Student: What is the target?

Tutor: It is a translation factor of the Sua5/YciO/YrdC/YwlC family from Candidatus Vesicomyosocius, possibly just one domain. The site is mostly strands and loops, mixing hydrophobic side chains with polar and positively charged ones.

Student: The target sequence is MVKLLEIHPKNPQIRLLEQVADELRRGAVIVYPTDSGYALGATLGNKNGLERIRCIRNLSKQHYFTLMMRDLAHIGEYAKLDNISFRLLKRILPGSYTFVLQGTRDVPNRLLHAKKKTIGFRVSNHGLVQALLDVLNEPIINTSLIIKDCEFFDIDDVYDSLEKRVDVIIDGGYCPLEPTTVIDLSLSSINIIRQGAGDISLII

The starting design, a 69-residue minibinder, is MSFDGLETFSDYFFDDPLYPDELLGELAALRERYDAEAARDPPDEAARDEIVREFNALYERMQAAFRAR

The two are predicted to dock like this:
Amino acid sequence: MVKLLEIHPKNPQIRLLEQVADELRRGAVIVYPTDSGYALGATLGNKNGLERIRCIRNLSKQHYFTLMMRDLAHIGEYAKLDNISFRLLKRILPGSYTFVLQGTRDVPNRLLHAKKKTIGFRVSNHGLVQALLDVLNEPIINTSLIIKDCEFFDIDDVYDSLEKRVDVIIDGGYCPLEPTTVIDLSLSSINIIRQGAGDISLII
Amino acid sequence: MSFDGLETFSDYFFDDPLYPDELLGELAALRERYDAEAARDPPDEAARDEIVREFNALYERMQAAFRAR
Repeated sequence: MVKLLEIHPKNPQIRLLEQVADELRRGAVIVYPTDSGYALGATLGNKNGLERIRCIRNLSKQHYFTLMMRDLAHIGEYAKLDNISFRLLKRILPGSYTFVLQGTRDVPNRLLHAKKKTIGFRVSNHGLVQALLDVLNEPIINTSLIIKDCEFFDIDDVYDSLEKRVDVIIDGGYCPLEPTTVIDLSLSSINIIRQGAGDISLII
Repeated sequence: MSFDGLETFSDYFFDDPLYPDELLGELAALRERYDAEAARDPPDEAARDEIVREFNALYERMQAAFRAR
């Protein structure tokens, strides 16, 4: 039976976030709000959760997930950062960005591009996400909740579609889809590959 | 975008339902041509330049469709 938890997006209840973190550590797949829309999440080591997420989104084995990270300091544990990339990230994070970087050995191979060894990283500006990661103290495998012909702006739509498919649903209120700006930093240069909600004027 | 930029864009957006199916189909077809030319030794620079031109045209159409949603 799915747990539906109403958690305030700007003043999240820590006690409820501790319950979510415990479920994540037990292998839960969750739906949670972000600054770019509702998303599906699981812990880094949760191989079964990853496959459940693929089924929910109807994703191929080649689909790239992102890691939702606590902060820039923790990205360095999981991503290879040169000085140019570090300076950029320090200037613009947190924000509505996804950064493609080469992963370190701390990223499971199943999450990395088979050839390039890259993965996407985010540091969300969403207060609930930041507080959850503080309590969990590890990254969340993340992908936006996007299903063809479905809108997931409010919790009723999320619940009706996902109550039998996930373990926890966080009700963070109205959460419209606003896709991130995607930037490839994996080749020691700055390549904007999709302009989304993240302001690119600070990058150019 | 460059020849390598096609690979990166395709890797992240080949199955993204935010894009029209027609454009995703064009991207898949272009990716097959990319894979063939990327494996070629020696490189056929004229073929690669053509793929880059076609990709940049497709990319602009995909960005416009993405922004229009």

Tutor: All the structures and binding outcomes here are computed, not measured. Each mutant is made from the best design so far and compared with it.

Student: Can I order the binder with phenylalanine 9 to tryptophan without worrying about losing binding?

Tutor: No, predicted binding drops. Phe9, in the binder's first helix, only grazes target Ile193. Tryptophan makes fuller contact, but binder Met1 and Tyr59 lose their hold on that residue, and Tyr12 loses its hydrogen bond to target Thr118. The larger ring may crowd its neighbours.

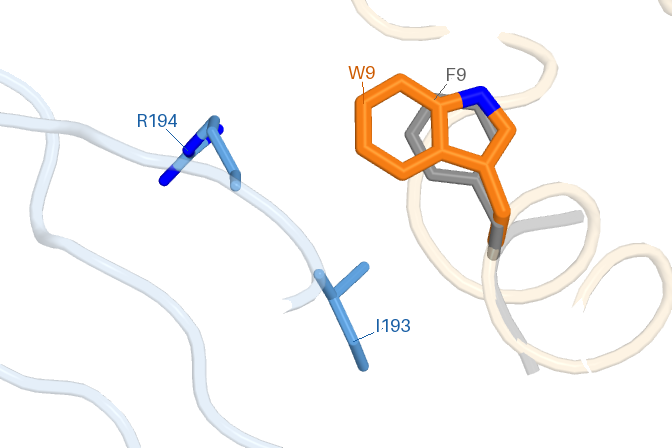
Phenylalanine 9 to tryptophan near target Ile193 and Arg194, with the old side chain gray, the new one orange and target residues blue. Throughout, dashed lines are the polar contacts of just the one model drawn; the text follows the consensus of the predictions, so the two can differ.

Student: Does phenylalanine 66 to glutamate favour binding or disfavour it?

Tutor: It strongly disfavours it in the prediction. Phe66, in the third helix, rests against target Pro179, Arg194 and Gly196. With glutamate, the binder cannot be placed reliably. A carboxylate is probably a poor substitute for a nonpolar ring here, even beside an arginine.

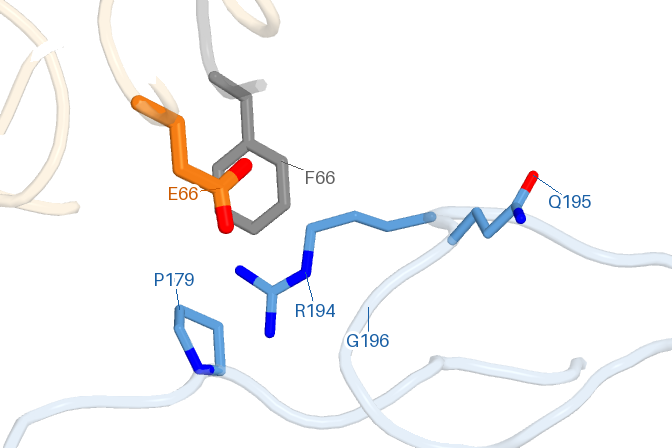
Phenylalanine 66 to glutamate, with target Pro179, Arg194 and Gly196.

Student: Is the mutant with glutamate 7 to threonine and aspartate 15 to glutamine a weaker or stronger partner?

Tutor: Weaker, the modelling suggests. In the first helix, Thr7 trades a salt bridge with target Lys116 for a hydrogen bond. In the following loop, Gln15 hydrogen-bonds to target Ser60 instead of His63, which it still touches. Losing the charge pair may hurt, but neither replacement is isolated.

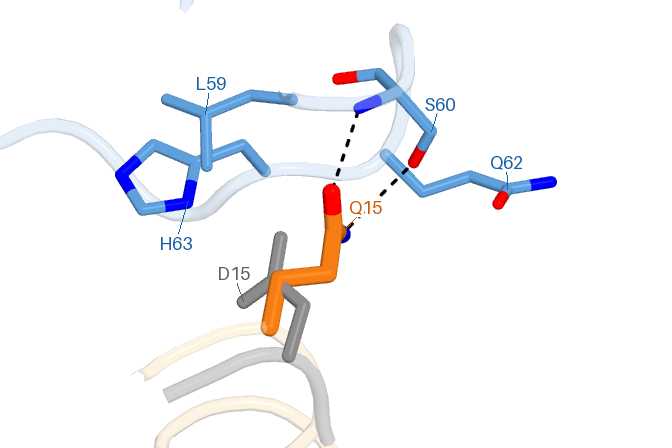
Aspartate 15 to glutamine, with target Ser60 and His63.

Student: Can I safely order aspartate 11 to glutamate with phenylalanine 13 to methionine?

Tutor: No, binding is expected to fall. Both sit in the first helix. Glu11 keeps the hydrogen bond to target His113 and adds one to Tyr64, but loses the salt bridge with Lys116. Phe13 touches target Val182, Ile193 and Arg194, whereas methionine reaches only Arg194. Either loss could be responsible.

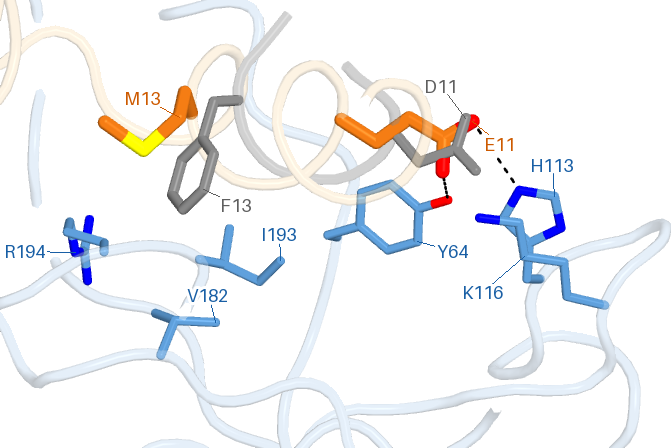
Aspartate 11 to glutamate and phenylalanine 13 to methionine, with target Tyr64, His113, Lys116, Val182, Ile193 and Arg194.

Student: Does tyrosine 12 to phenylalanine favour binding or disfavour it?

Tutor: It favours predicted binding, and this becomes the best design so far. The ring, on the first helix, still lies against target Tyr64 and Val100, but the hydroxyl and its bond to Thr118 are gone. Perhaps that bond does not repay the cost of burying a polar group. Binder Tyr19 also gains a hydrogen bond to target Arg194, and binder Asp4 a contact with Leu187.

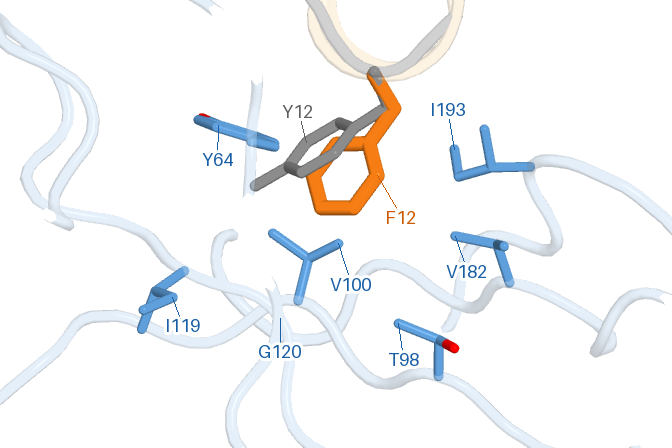
Tyrosine 12 to phenylalanine, with target Tyr64, Thr98, Val100 and Val182.

Student: With Phe12 carried forward, does phenylalanine 66 to tyrosine make a weaker or stronger partner?

Tutor: Much weaker, by prediction. Tyrosine keeps the contact with target Pro179 but loses Arg194, as does binder Tyr19. The added hydroxyl may be too polar or too bulky for this spot.

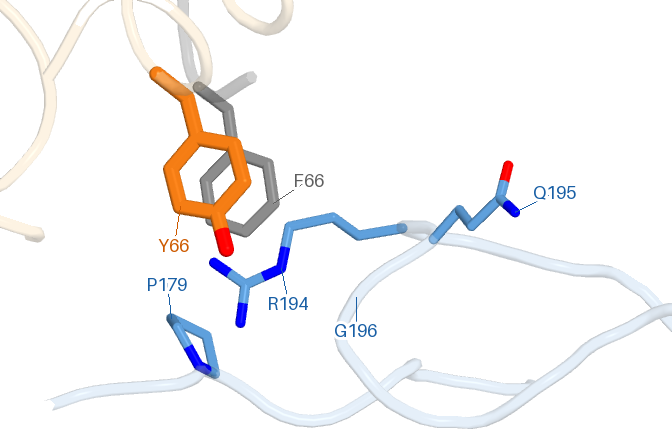
Phenylalanine 66 to tyrosine, with target Pro179 and Arg194.

Student: Can I order tyrosine 59 to leucine without risking binding?

Tutor: No, the models point to a drop. Tyr59 reaches from the third helix to hydrogen-bond with the backbone of target Ile193. Leucine, shorter and without a hydroxyl, makes no lasting contact. Unlike the hydroxyl at binder position 12, this one seems useful.

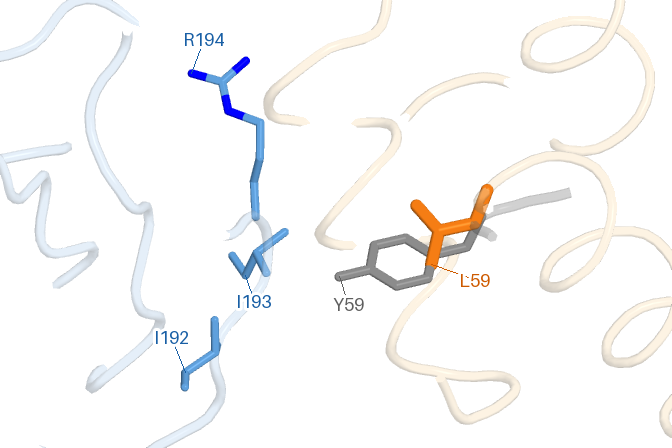
Tyrosine 59 to leucine, with target Ile192, Ile193 and Arg194.

Student: Does phenylalanine 14 to leucine favour binding or disfavour it?

Tutor: It is predicted to disfavour it. Phe14, in the loop after the first helix, leans on target Ser60, Gln62 and His63, while leucine has no consistent partner. Binder Asp11 gains a backbone hydrogen bond with target Tyr64 but loses some contact with His113. The gains apparently do not cover the losses.

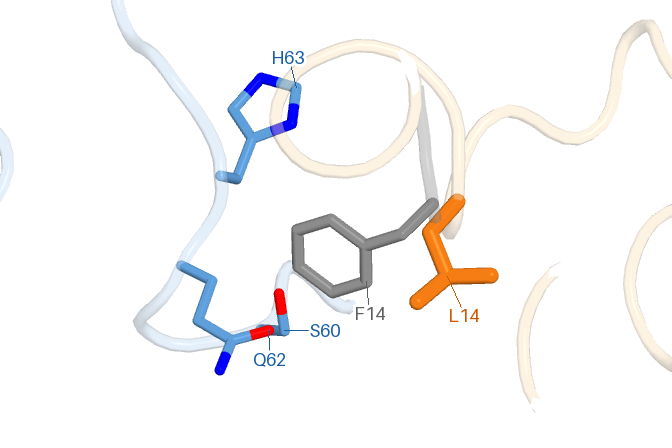
Phenylalanine 14 to leucine, with target Ser60, Gln62 and His63.

Student: Is the mutant with phenylalanine 14 to isoleucine and arginine 69 to tryptophan weaker or stronger?

Tutor: Far weaker, as modelled. Phe14 has its loop contacts, and Arg69, the binder's last residue, touches target Pro179. After the replacements, no dependable arrangement of the complex emerges, so I cannot say whether the branched isoleucine or the bulky tryptophan is to blame.

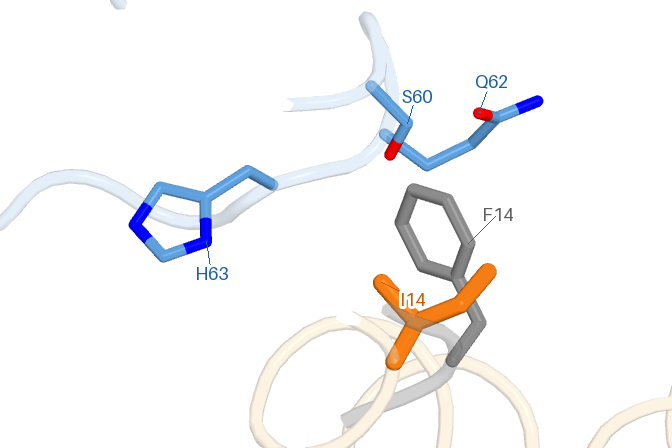
Phenylalanine 14 to isoleucine, with target Ser60, Gln62 and His63.

Student: Can I order phenylalanine 66 to glutamine without worry?

Tutor: No, predicted binding falls sharply. Glutamine still touches target Pro179 and Arg194, and even adds a hydrogen bond to the Gln195 backbone. Elsewhere, binder Leu18 loses target Ile146, and binder Tyr19 loses Arg194. Glutamate, tyrosine and glutamine all add polar groups here, which suggests the spot prefers a wholly nonpolar side chain.

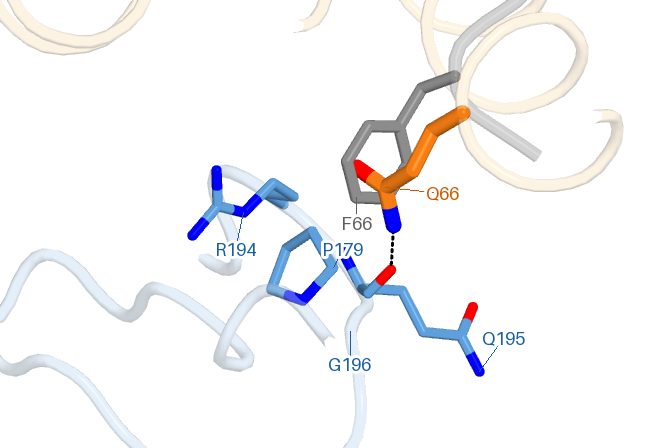
Phenylalanine 66 to glutamine, with target Pro179, Arg194 and Gln195.

Student: Does aspartate 16 to glutamate, together with tyrosine 59 to valine, favour binding or disfavour it?

Tutor: The prediction strongly disfavours it. Asp16, in the binder's loop, forms a salt bridge with target Arg194, next to where Tyr59 bonds. The mutant's position on the target is uncertain. Valine lacks the hydroxyl and glutamate lengthens the acid's reach, so neighbouring anchors may be disturbed together.

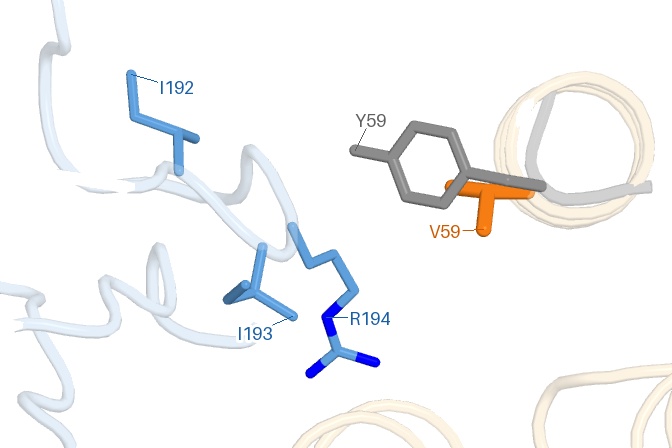
Tyrosine 59 to valine, overlaid on the earlier design's pose, with target Ile192, Ile193 and Arg194.

Student: Is the aspartate 15 to asparagine mutant a weaker or stronger partner?

Tutor: Weaker, according to the models. Asp15 hydrogen-bonds to target His63, whereas asparagine turns to the Asn58 backbone. Binder Thr8 also loses contact with target Asp184. Both amides tried at position 15 give up the His63 bond, so the acid may suit this loop better.

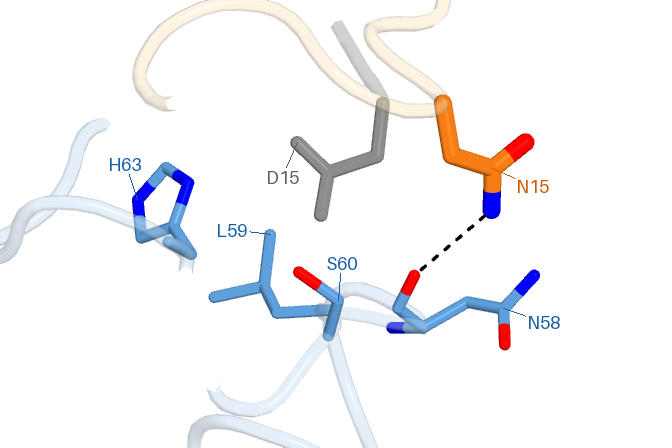
Aspartate 15 to asparagine, with target Asn58 and His63.

Student: Can I order aspartate 21 to glutamate without losing binding?

Tutor: Yes, predicted binding holds about steady. Either acid, from the second helix, forms a salt bridge with target Lys148, whose flexible side chain can probably accommodate both lengths. With no clear gain, Asp21 stays.

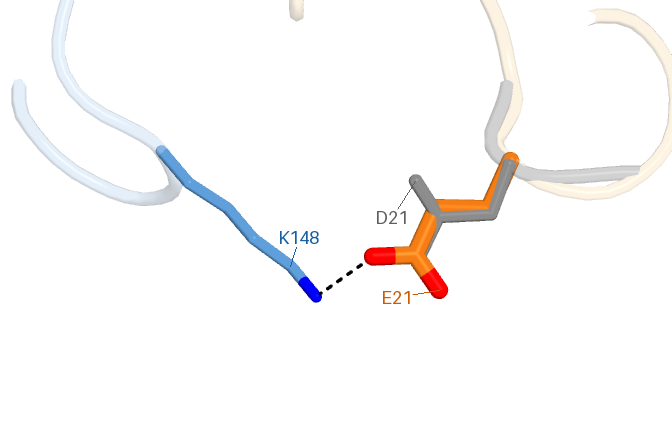
Aspartate 21 to glutamate, with target Lys148.

Student: Does phenylalanine 14 to alanine, with phenylalanine 66 to tyrosine, favour binding or disfavour it?

Tutor: It heavily disfavours computed binding. Alanine gives up the contacts with target Ser60, Gln62 and His63, and Tyr66 again loses Arg194. Binder Tyr59 shifts its backbone partner from target Ile193 to Gln195. Tyr66 alone is already very costly, so alanine's share is unclear.

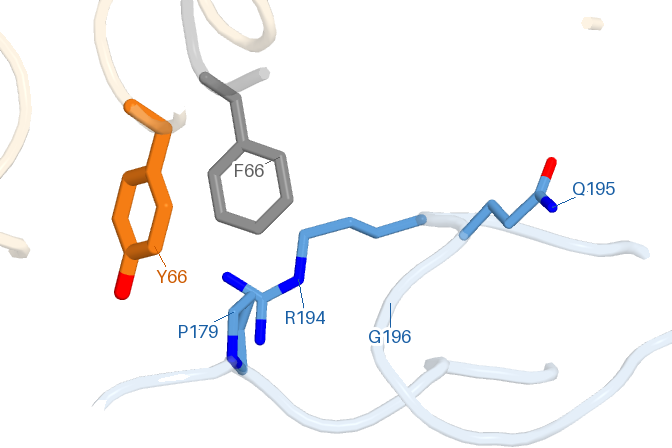
Phenylalanine 66 to tyrosine, with target Pro179, Arg194 and Gln195.

Student: Is the mutant with aspartate 11 to asparagine and phenylalanine 14 to leucine weaker or stronger?

Tutor: Stronger, the prediction says, making it the best design so far. Position 11 leaves target His113 and Lys116, and now nestles against Gln62 and Tyr64, with backbone hydrogen bonds involving His63 and Tyr64. Binder Glu7 takes over the bond to His113, while Leu14 again has no regular contact. Leucine alone fares worse, so the gain seems to need Asn11, whose neutral amide may sit more easily against this loop. Whether it also needs leucine is untested.

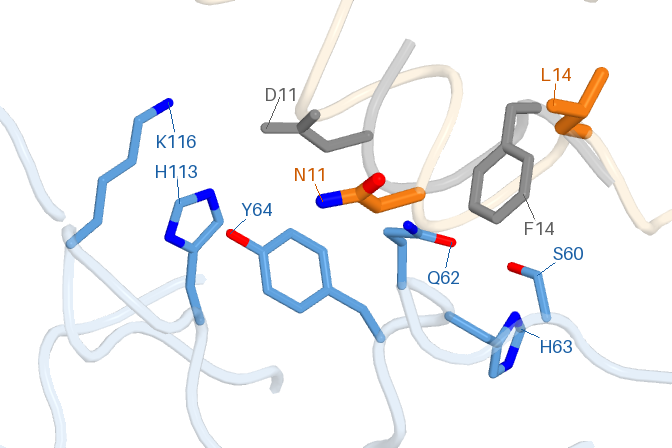
Aspartate 11 to asparagine and phenylalanine 14 to leucine, with target Gln62, His63, Tyr64, His113 and Lys116.

Student: Keeping both, can I order glutamine 63 to aspartate without worrying about binding?

Tutor: Yes, binding is expected to improve, and this is now the best design so far. Gln63, in the third helix, only brushes target Arg194 and Gln195, and aspartate makes no persistent contact. The contacts do not explain the gain, though longer-range attraction to Arg194 is possible.

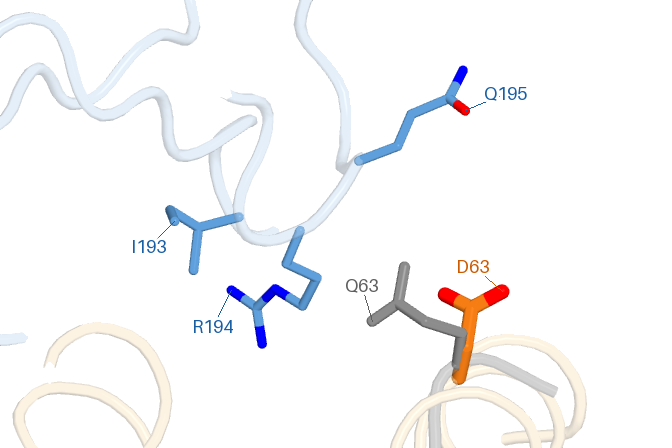
Glutamine 63 to aspartate, with target Ile193, Arg194 and Gln195.

Student: Does phenylalanine 9 to leucine, with proline 17 to tyrosine, favour binding or disfavour it?

Tutor: It greatly disfavours predicted binding. Phe9 now rests on target Ile193, and Pro17, in the binder's loop, fits against target Ile146, Ile147 and Lys148. The mutant yields no trustworthy complex. Losing proline's rigidity could reshape the loop, but the leucine may also contribute.

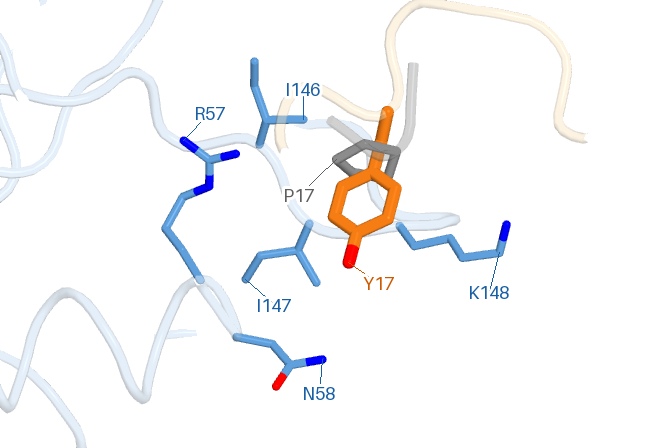
Proline 17 to tyrosine, with target Ile146, Ile147 and Lys148.

Student: Which design is best overall?

Tutor: The one combining tyrosine 12 to phenylalanine, aspartate 11 to asparagine, phenylalanine 14 to leucine and glutamine 63 to aspartate. Its predicted binding is far better than the starting design's, and its interface is modelled with confidence.

Its sequence is MSFDGLETFSNFFLDDPLYPDELLGELAALRERYDAEAARDPPDEAARDEIVREFNALYERMDAAFRAR

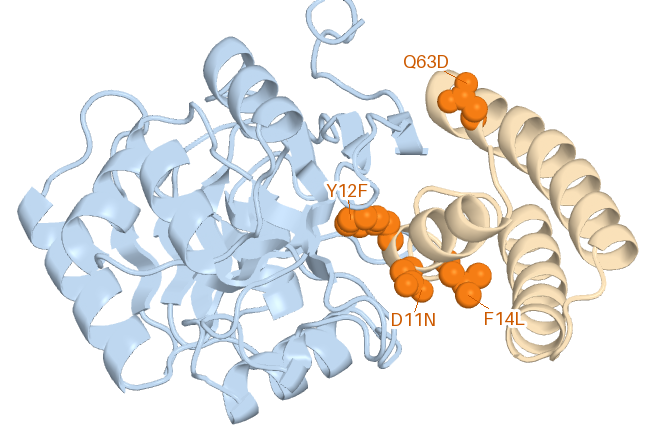
The final complex, with the target pale blue, the binder pale orange and side chains that differ from the start as orange spheres.

Student: So what does this target want from a binder?

Tutor: The predictions favour nonpolar rings at binder position 12, against target Tyr64, Thr98, Val100 and Val182, and at position 66, against target Pro179 and Arg194. The best design also keeps Phe9 on target Ile193, Phe13 on target Val182 and Arg194, and Pro17 and Leu18 on target Ile146, though the evidence for these is less direct.

Among polar residues, they favour binder Tyr59 bonding to the target's Ile193 backbone, Asn11 paired with Leu14 beside the target's Tyr64 loop, and aspartate at positions 15 and 63. Binder acids meet the target's positive charges: Asp4 and Glu7 at Lys116, Asp16 at Arg194, and Asp21, where glutamate also serves, at Lys148.

The predictions argue against polar groups at binder position 66, tryptophan at 9, smaller aliphatic residues at 59, and removing the ring at 14 on its own. An added hydrogen bond or closer contact is no guarantee of better predicted binding, especially when others are lost.